# Design review: an antibody Fv against a lipoyl-binding domain

A strand glutamate, flanked in sequence by isoleucine and valine, sets the character of this site, where acidic side chains lie among hydrophobic ones. The target is a lipoyl-binding domain-containing protein from Burkholderiales. All structures and effects on binding are computed estimates, untested by experiment.

Target sequence: MPSIPFTVTGRVIEVLVKPGDAVAAGDAVMTIESMKMEIPLEAEVAGTVAEVLVAAGQDIVEGQNAVVLE

Starting Fv: VH: EVQLVESGPALVKPTQTLTLTCSFSGFSFSESAVRISWIRQPPGKALEWLALIRHGFDGDYITYSSSLKTRLTISKDTSKSQVVLTMTNMDPVDTATYYCARAYYLRGSRRLVADLWGRGTLVTVSS VL: QPVLTQPPSASGTPGQRVTISCSGSSSIDGIRSVSWYQQVPGTAPKLLIYGNSNRPSGVPDRFSGSKSATSASLAISGLQSEDEADYYCAAFEFSGSAQLVFGGGTKLTVL

The two are predicted to dock like this:
Amino acid sequence: MPSIPFTVTGRVIEVLVKPGDAVAAGDAVMTIESMKMEIPLEAEVAGTVAEVLVAAGQDIVEGQNAVVLE
Amino acid sequence: EVQLVESGPALVKPTQTLTLTCSFSGFSFSESAVRISWIRQPPGKALEWLALIRHGFDGDYITYSSSLKTRLTISKDTSKSQVVLTMTNMDPVDTATYYCARAYYLRGSRRLVADLWGRGTLVTVSS
Amino acid sequence: QPVLTQPPSASGTPGQRVTISCSGSSSIDGIRSVSWYQQVPGTAPKLLIYGNSNRPSGVPDRFSGSKSATSASLAISGLQSEDEADYYCAAFEFSGSAQLVFGGGTKLTVL
Repeated sequence: MPSIPFTVTGRVIEVLVKPGDAVAAGDAVMTIESMKMEIPLEAEVAGTVAEVLVAAGQDIVEGQNAVVLE
Repeated sequence: EVQLVESGPALVKPTQTLTLTCSFSGFSFSESAVRISWIRQPPGKALEWLALIRHGFDGDYITYSSSLKTRLTISKDTSKSQVVLTMTNMDPVDTATYYCARAYYLRGSRRLVADLWGRGTLVTVSS
Repeated sequence: QPVLTQPPSASGTPGQRVTISCSGSSSIDGIRSVSWYQQVPGTAPKLLIYGNSNRPSGVPDRFSGSKSATSASLAISGLQSEDEADYYCAAFEFSGSAQLVFGGGTKLTVL
């Protein structure tokens, strides 16, 4: 099952998807604070969200998985 | 009743600092992931985005236009439902109508849009 | 960075269908979601289309949007005199930070 990893270290601002949602390539699945800026995390491939592994306010590191696709 | 209103000087001299206030009602920063954005439009010309601010956990999340970021500062006063933009070293080419707008990711669409705009305020930069 | 290019003008007669294109300075495939704004002269812009093809409440269904890998398009069917306005495509660019980018605008004239 493909995963969407974080591309930066920071903190989750807003989660934009839930399990069961369809996403297209390029859709923002959540936004992250890095250096006081809001940066979107985008899906690279289309899929259906199986699981969201993080919550808003959570600290995260680059490479950590954010979302699992079915 | 959901609205945004821009206020500030109609006339600014070259080199002065412009201060604009966006006052909004019918929503608050704390209710959702609302962002306030500033956009300008020189007379007869295209829209140009300036800045965006969102309420954050330990302070505000702010993004500036890359071409203007050294001249811009955006801040908010959550208790007054106001956002303030300052722009330094004004020049006649900065003559424009300045808009504030509400932006957020629409539910279910995962797209950031500016769905509600103020009427704008014209700022003329002239000696 | 990205430049959204629109024709500077378009025209049609009442009842016709017109389209307005929007393309990136490079491939538009880096811009996943296009929105469209209508600006009637002397007024603030109004959101017309978001997420490439969705209409907000209150926008007539004669306005439609689409996007391919190479361009985005706004179509207006059943053209009416009140559609005479400037139309802007826009996108939030996501290379490092979210920035709102507007196209140069298209002035639509209803003949």

Numbering is sequential along each chain. Binder residues are marked VH or VL, and unmarked residues belong to the target. Each candidate is compared with the parent, the best design up to that point.

## CDR-H3 and the strand-facing loops

The candidate with VH Arg107Tyr is predicted to be a comparable hit to the parent. Neither side chain keeps a steady contact with the target, which may explain why exchanging a charge for an aromatic ring matters little. The starting design remains the parent.

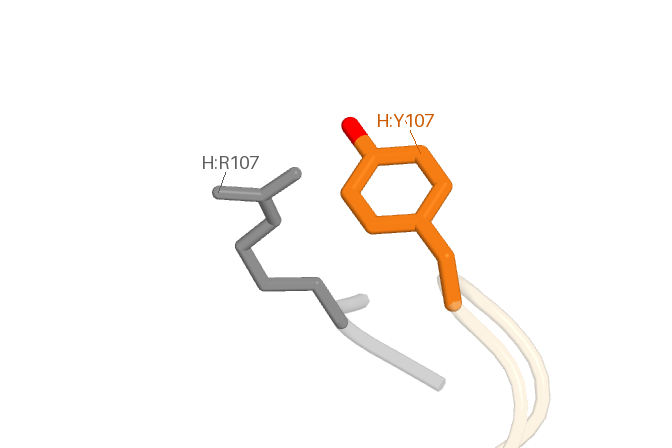
VH Arg107Tyr, with no target residue near enough to draw; close-ups show the old side chain in gray, the new one in orange and target residues in blue. Dashes in these pictures mark polar contacts in a single prediction; the text counts only contacts that most of the models share.

With VH Arg54Asn and VL Phe94Val, the complex is expected to be less stable, and the parent stays. VH Arg54 rests against Ile13, while VL Phe94 covers Pro40 and Glu42. The candidate cannot be placed reliably on the target. Both replacements shorten a contacting side chain, so lost packing is plausible, though their effects cannot be separated.

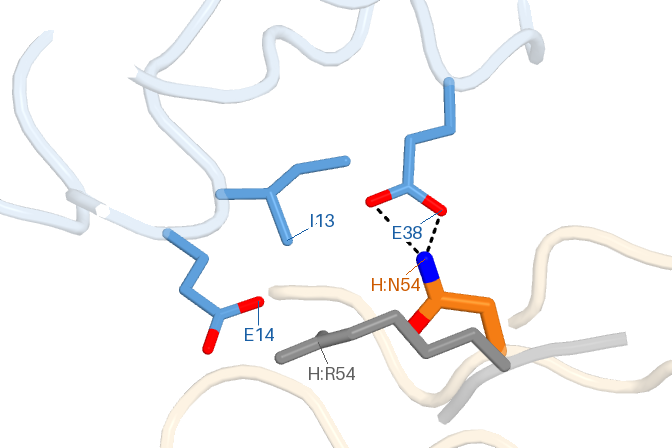
VH Arg54Asn with target Ile13, Glu14 and Glu38.

For VH Ser32Gly with VL Ser97Gly, predicted binding improves greatly, and this candidate becomes the parent. VH Gly32 grazes Glu14, where the serine had no steady contact, and VL Gly97 adds a light touch on Glu38 to the existing one on Met37. The larger changes lie elsewhere: VH Arg54 gains a salt bridge to Glu14, and both it and VH Tyr61 settle against Glu38. Glycine's small size and backbone freedom may let the loops seat better, but neither replacement can be credited alone.

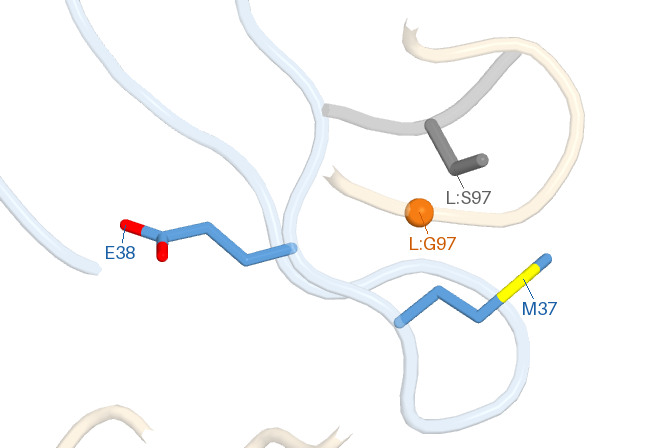
VL Ser97Gly with target Met37 and Glu38.

## The Asp27 loop and Glu14

Evaluated with VH Arg111Gln, the Fv is predicted to bind far more weakly than the parent, which is retained. The arginine forms a salt bridge with Asp27, lies against Gly26 and hydrogen-bonds to the backbone of Ala25 and Gly26. The candidate has no dependable modelled pose. Glutamine is shorter and neutral, and presumably cannot maintain that hold on the loop.

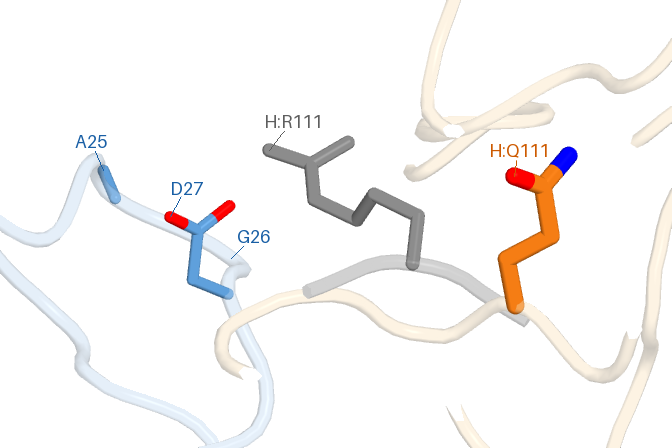
VH Arg111Gln with target Ala25, Gly26 and Asp27.

Combining VH Ala33Arg, Ile36Leu, Arg107Tyr and Gly108Pro appears to improve modelled binding, and all four pass into the new parent. VH Arg33 keeps the alanine's packing against Glu14 and adds a salt bridge. VH Tyr107 removes a positive charge that in this background sits near Lys18, and it hydrogen-bonds to the Leu16 backbone. VH Pro108 newly brushes Asp27 as VH Arg110 loses its packing there, while VH position 36 stays out of contact. The gain belongs to the set, since the tyrosine alone made no clear difference in the starting design.

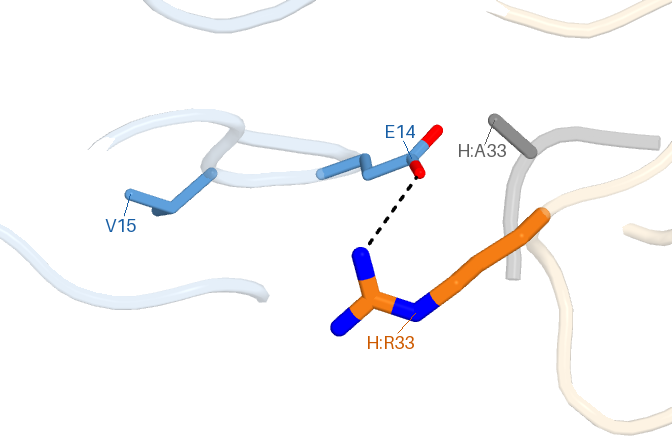
VH Ala33Arg with target Glu14 and Val15.

## The margins of CDR-L1 and CDR-H3

The candidate with VL Asp29Ile and Ser33Ala is a comparable hit by prediction and is not carried forward. Neither position holds the target before or after. Elsewhere, VH Phe57 gains packing against target Arg11 and Gly57, and VH Arg110 against Asp27, while VL Arg32 loses a salt bridge to Glu44. These shifts may offset one another.

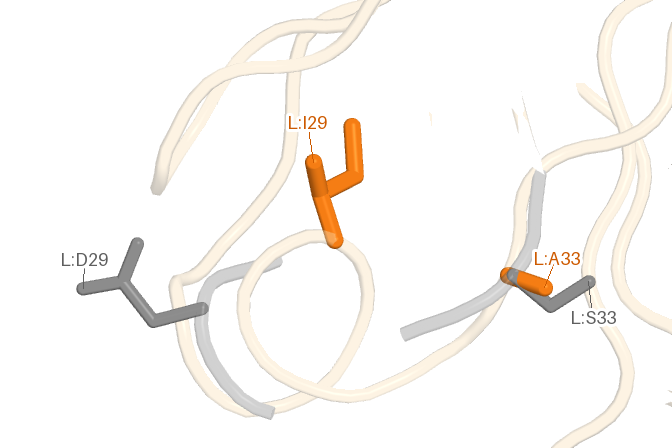
VL Asp29Ile and Ser33Ala, with the old binder laid onto the new pose and no target residue near enough to draw.

If the Fv acquires VH Val113Ala, the complex is expected to be more stable, making this candidate the parent. Neither residue has a steady target contact, so the contacts do not explain the gain. A smaller side chain might alter how CDR-H3 sits, but that is conjecture.

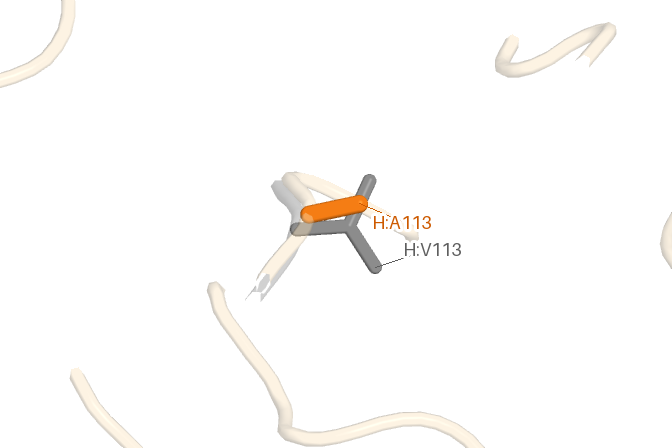
VH Val113Ala, with no target residue close enough to be shown.

## The arginines and the acidic surface

For VH Arg35Gln, Arg54Gly and Asp58Leu together with VL Arg32Tyr, predicted binding deteriorates sharply, and none is kept. In the parent, VH Arg35 and VH Arg54 each pair with Glu14 and Glu38, and VL Arg32 pairs with Glu42 and Glu44. VH Asp58 bridges to Arg11 and makes a backbone hydrogen bond to Lys36. No trustworthy pose emerges for the candidate, probably because so much charge complementarity disappears at once.

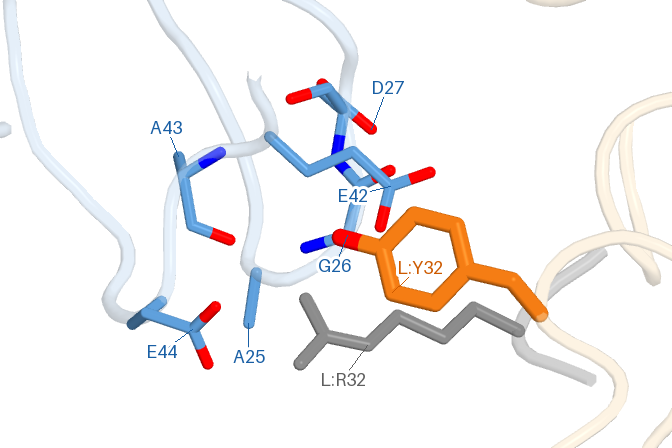
VL Arg32Tyr, laid onto the earlier design's pose, with target Ala25 to Asp27 and Glu42 to Glu44.

Evaluated with VH Arg33Asn and Arg111Asn, the Fv is computed to bind more weakly, so the parent stands. VH Asn33 still meets Glu14 but loses the salt bridge and the contact with Leu16. VH Asn111 lets go of the Ala25 to Asp27 loop, which it may be too short to reach. Despite some new packing elsewhere, Ala28 also loses its contact with VH Tyr105 and its backbone hydrogen bond with VH Arg110, suggesting a wider loosening of CDR-H3.

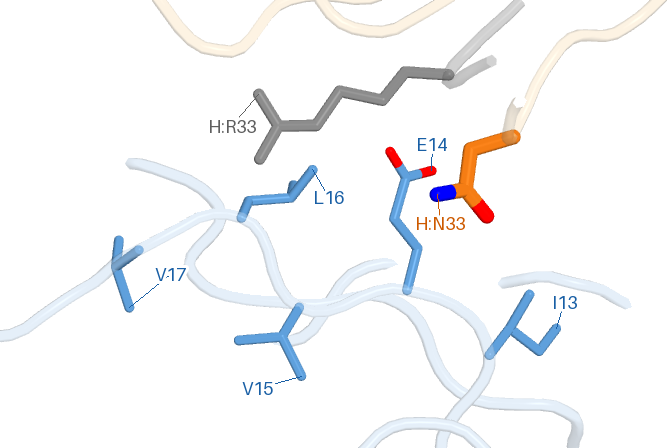
VH Arg33Asn with target Ile13 through Val17.

VH Arg33Gly with VL Gly96Met appears to leave predicted binding about the same, and the parent is unchanged. VH Gly33 gives up the salt bridge and Leu16 packing, keeping only a faint touch on Glu14. VL Met96 turns a glancing contact with Met37 into hydrophobic packing. Either that compensates, or VH Arg33 contributes little.

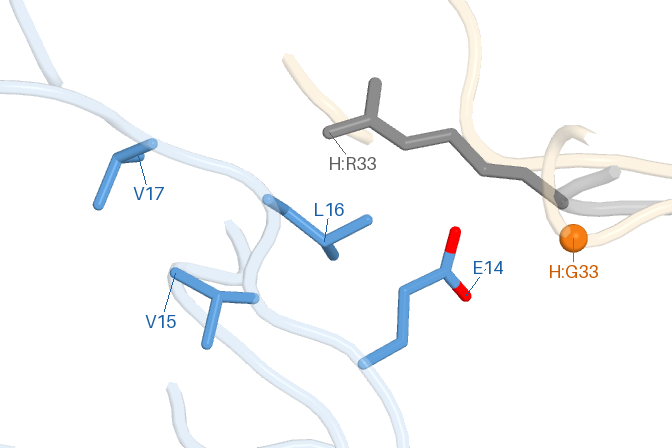
VH Arg33Gly with target Glu14, Val15, Leu16 and Val17.

The candidate with VH Arg35Ser and VL Arg32His, Gly97Arg and Ala98Val is predicted to be a far weaker hit and is set aside. It removes arginines that pair with Glu14, Glu38, Glu42 and Glu44, and adds bulk where small CDR-L3 residues skim Met37 and Glu38. Lost salt bridges and crowding are both plausible, but there is no reliable pose to distinguish them.

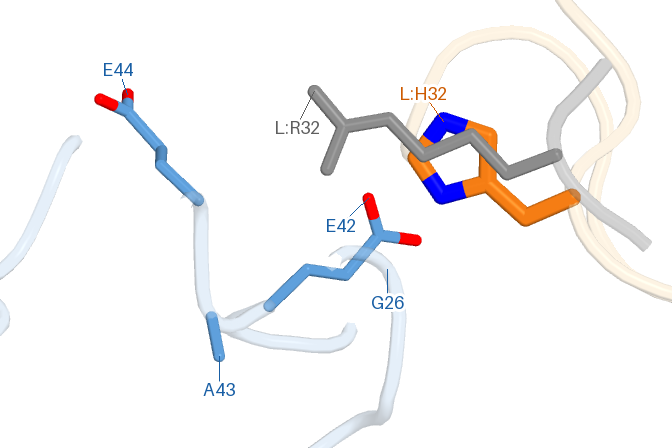
VL Arg32His with target Gly26, Glu42, Ala43 and Glu44.

With VH Arg33Asp and Gly59Ser, the complex is expected to be about as stable as before, and the parent stays. VH Asp33 still lies against Glu14, now with like charges close together. VH positions 58 and 59 lose their backbone hydrogen bonds to Lys36, while VH Phe57 gains packing against Arg11 and Ile13. Tolerance of this charge reversal suggests that the VH Arg33 salt bridge is dispensable, perhaps because other arginines already serve Glu14.

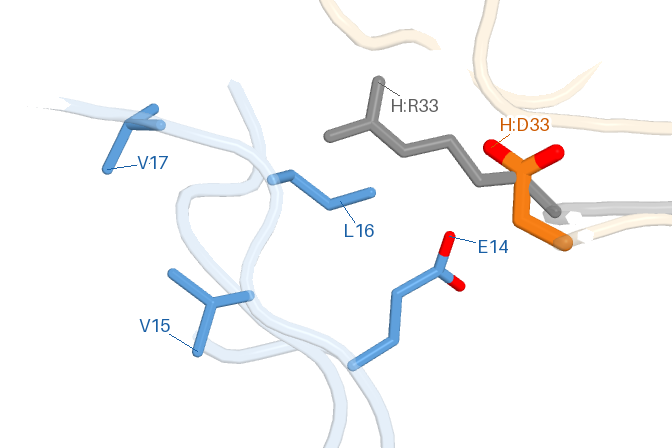
VH Arg33Asp with target Glu14 through Val17.

## Aromatic and charged contacts across VH and VL

For VH Tyr61Thr, Tyr105Phe and Ser109Asp with VL Arg32Asn, computed binding deteriorates greatly, and the set is dropped. VH Tyr61 spans Ile13, Glu33, Lys36 and Glu38 and hydrogen-bonds to Glu33, whereas threonine only just reaches Glu33. VH Phe105 keeps Leu16 and Thr31 but loses Ala28, and VH Asp109 brings an acid near Asp27. VL Asn32 has a hydrogen bond to Glu42 in place of the arginine's salt bridges. VH Arg54 also loses its bridges, although VH Arg110 gains one to Asp27. Lost aromatic packing and poorer charge pairing probably share the cost.

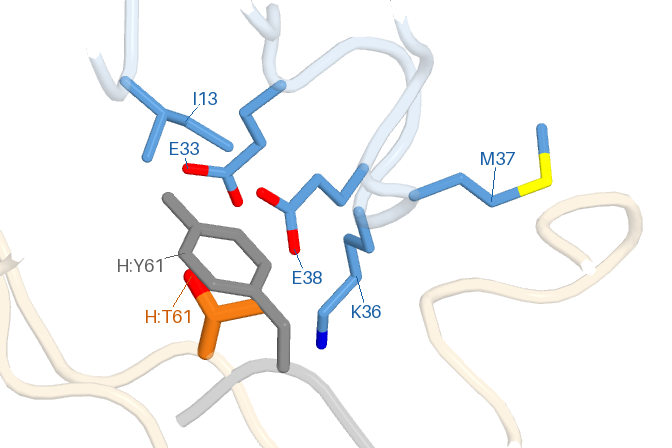
VH Tyr61Thr with target Ile13, Glu33, Lys36, Met37 and Glu38.

Evaluated with VH Arg110Lys and VL Arg32Gln, the Fv is predicted to bind more weakly than the parent, which remains. Lysine keeps the Val17 packing and the backbone hydrogen bond with Ala28, but loses the Asp21 salt bridge, the bond to the Leu16 backbone and the packing against Asp21 and Ala28. Charge alone may not replace arginine's broad hydrogen-bonding group. VL Gln32 also gives up the bridges to Glu42 and Glu44, merely grazing Gly26 and Glu42, so either replacement could be responsible.

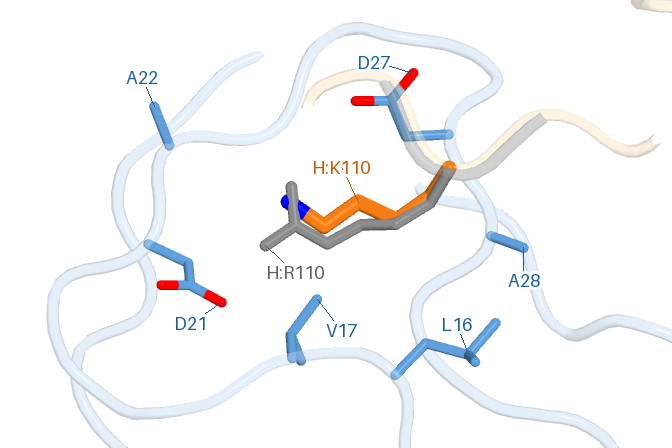
VH Arg110Lys with target Leu16, Val17, Asp21, Ala22, Asp27 and Ala28.

VH Arg33Ala with VH Arg111His appears to have little effect on modelled binding, and neither is adopted. Alanine retains packing against Glu14 without the salt bridge. Histidine lacks the arginine's salt bridge and its bonds to the target backbone, but still lies against Asp27 and hydrogen-bonds to it. Nearby, VH Arg110 loses its packing against Asp21. Holding Asp27 may therefore matter more than a full positive charge, although the contacts do not show why glutamine cannot do the same.

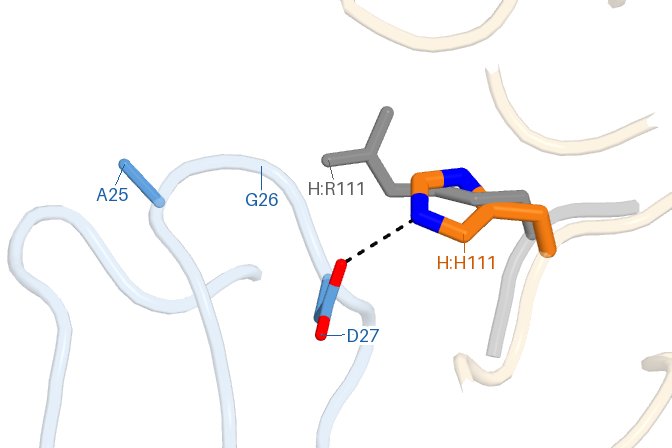
VH Arg111His with target Ala25, Gly26 and Asp27.

The candidate with VL Phe94Val and Gly97Val is predicted to be a far weaker hit and is not kept. VL Val94 loses the ring's contact with Pro40, while VL Val97 presses against Met37 where glycine only skimmed it. Some contacts form elsewhere, including a bridge from VH Arg111 to Glu42, but VH Arg54 loses its bridge to Glu38 and VH Asp58 its bond to Lys36. The missing ring, the added bulk or both may shift how the Fv sits.

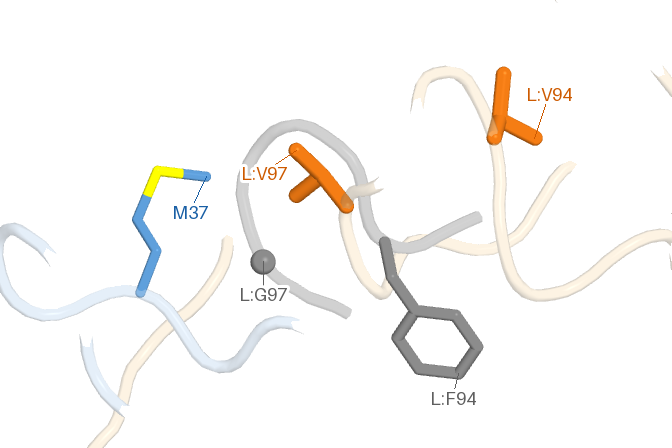
VL Gly97Val and Phe94Val with target Met37, the old binder laid onto the new pose.

## The whole interface

The best design is the parent established by VH Val113Ala. It also carries VH Ser32Gly, Ala33Arg, Ile36Leu, Arg107Tyr and Gly108Pro, plus VL Ser97Gly. Its interface is modelled with confidence, and it is predicted to bind far better than the start.

Final Fv: VH: EVQLVESGPALVKPTQTLTLTCSFSGFSFSEGRVRLSWIRQPPGKALEWLALIRHGFDGDYITYSSSLKTRLTISKDTSKSQVVLTMTNMDPVDTATYYCARAYYLYPSRRLAADLWGRGTLVTVSS VL: QPVLTQPPSASGTPGQRVTISCSGSSSIDGIRSVSWYQQVPGTAPKLLIYGNSNRPSGVPDRFSGSKSATSASLAISGLQSEDEADYYCAAFEFSGGAQLVFGGGTKLTVL

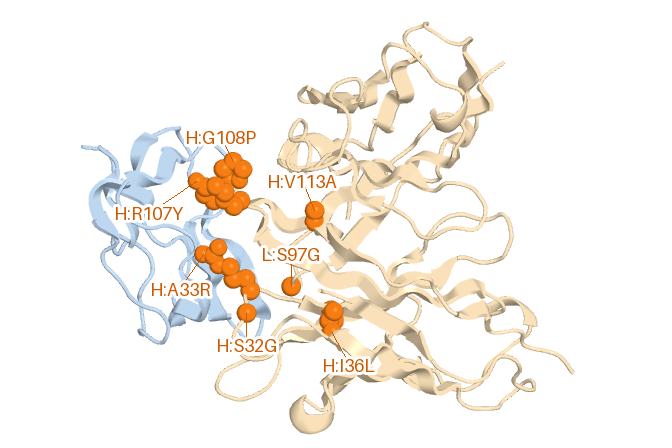
The final complex, with the target in pale blue, the binder in pale orange and side chains that differ from the start as orange spheres.

The predictions favor arginines reaching the target's acids: VH Arg35 and VH Arg54 at Glu14 and Glu38, VH Arg110 at Asp21, VH Arg111 at Asp27, and VL Arg32 at Glu42 and Glu44. Of these, only VH Arg111 is replaced in isolation, and histidine is its only tolerated substitute among those tried. VH position 33 appears permissive despite its salt bridge.

They also favor aromatic rings at VH Tyr61 over Ile13 and Glu33, VH Tyr105 over Leu16 and Thr31, and VL Phe94 over Pro40, with VH Asp58 paired to Arg11. Small residues are preferred at VH positions 32 and 113 and VL position 97. The changes to avoid, judged mostly from combined replacements, are shortening the anchoring arginines to amides or small residues, trading the rings for small branched side chains, and adding bulk at VL position 97.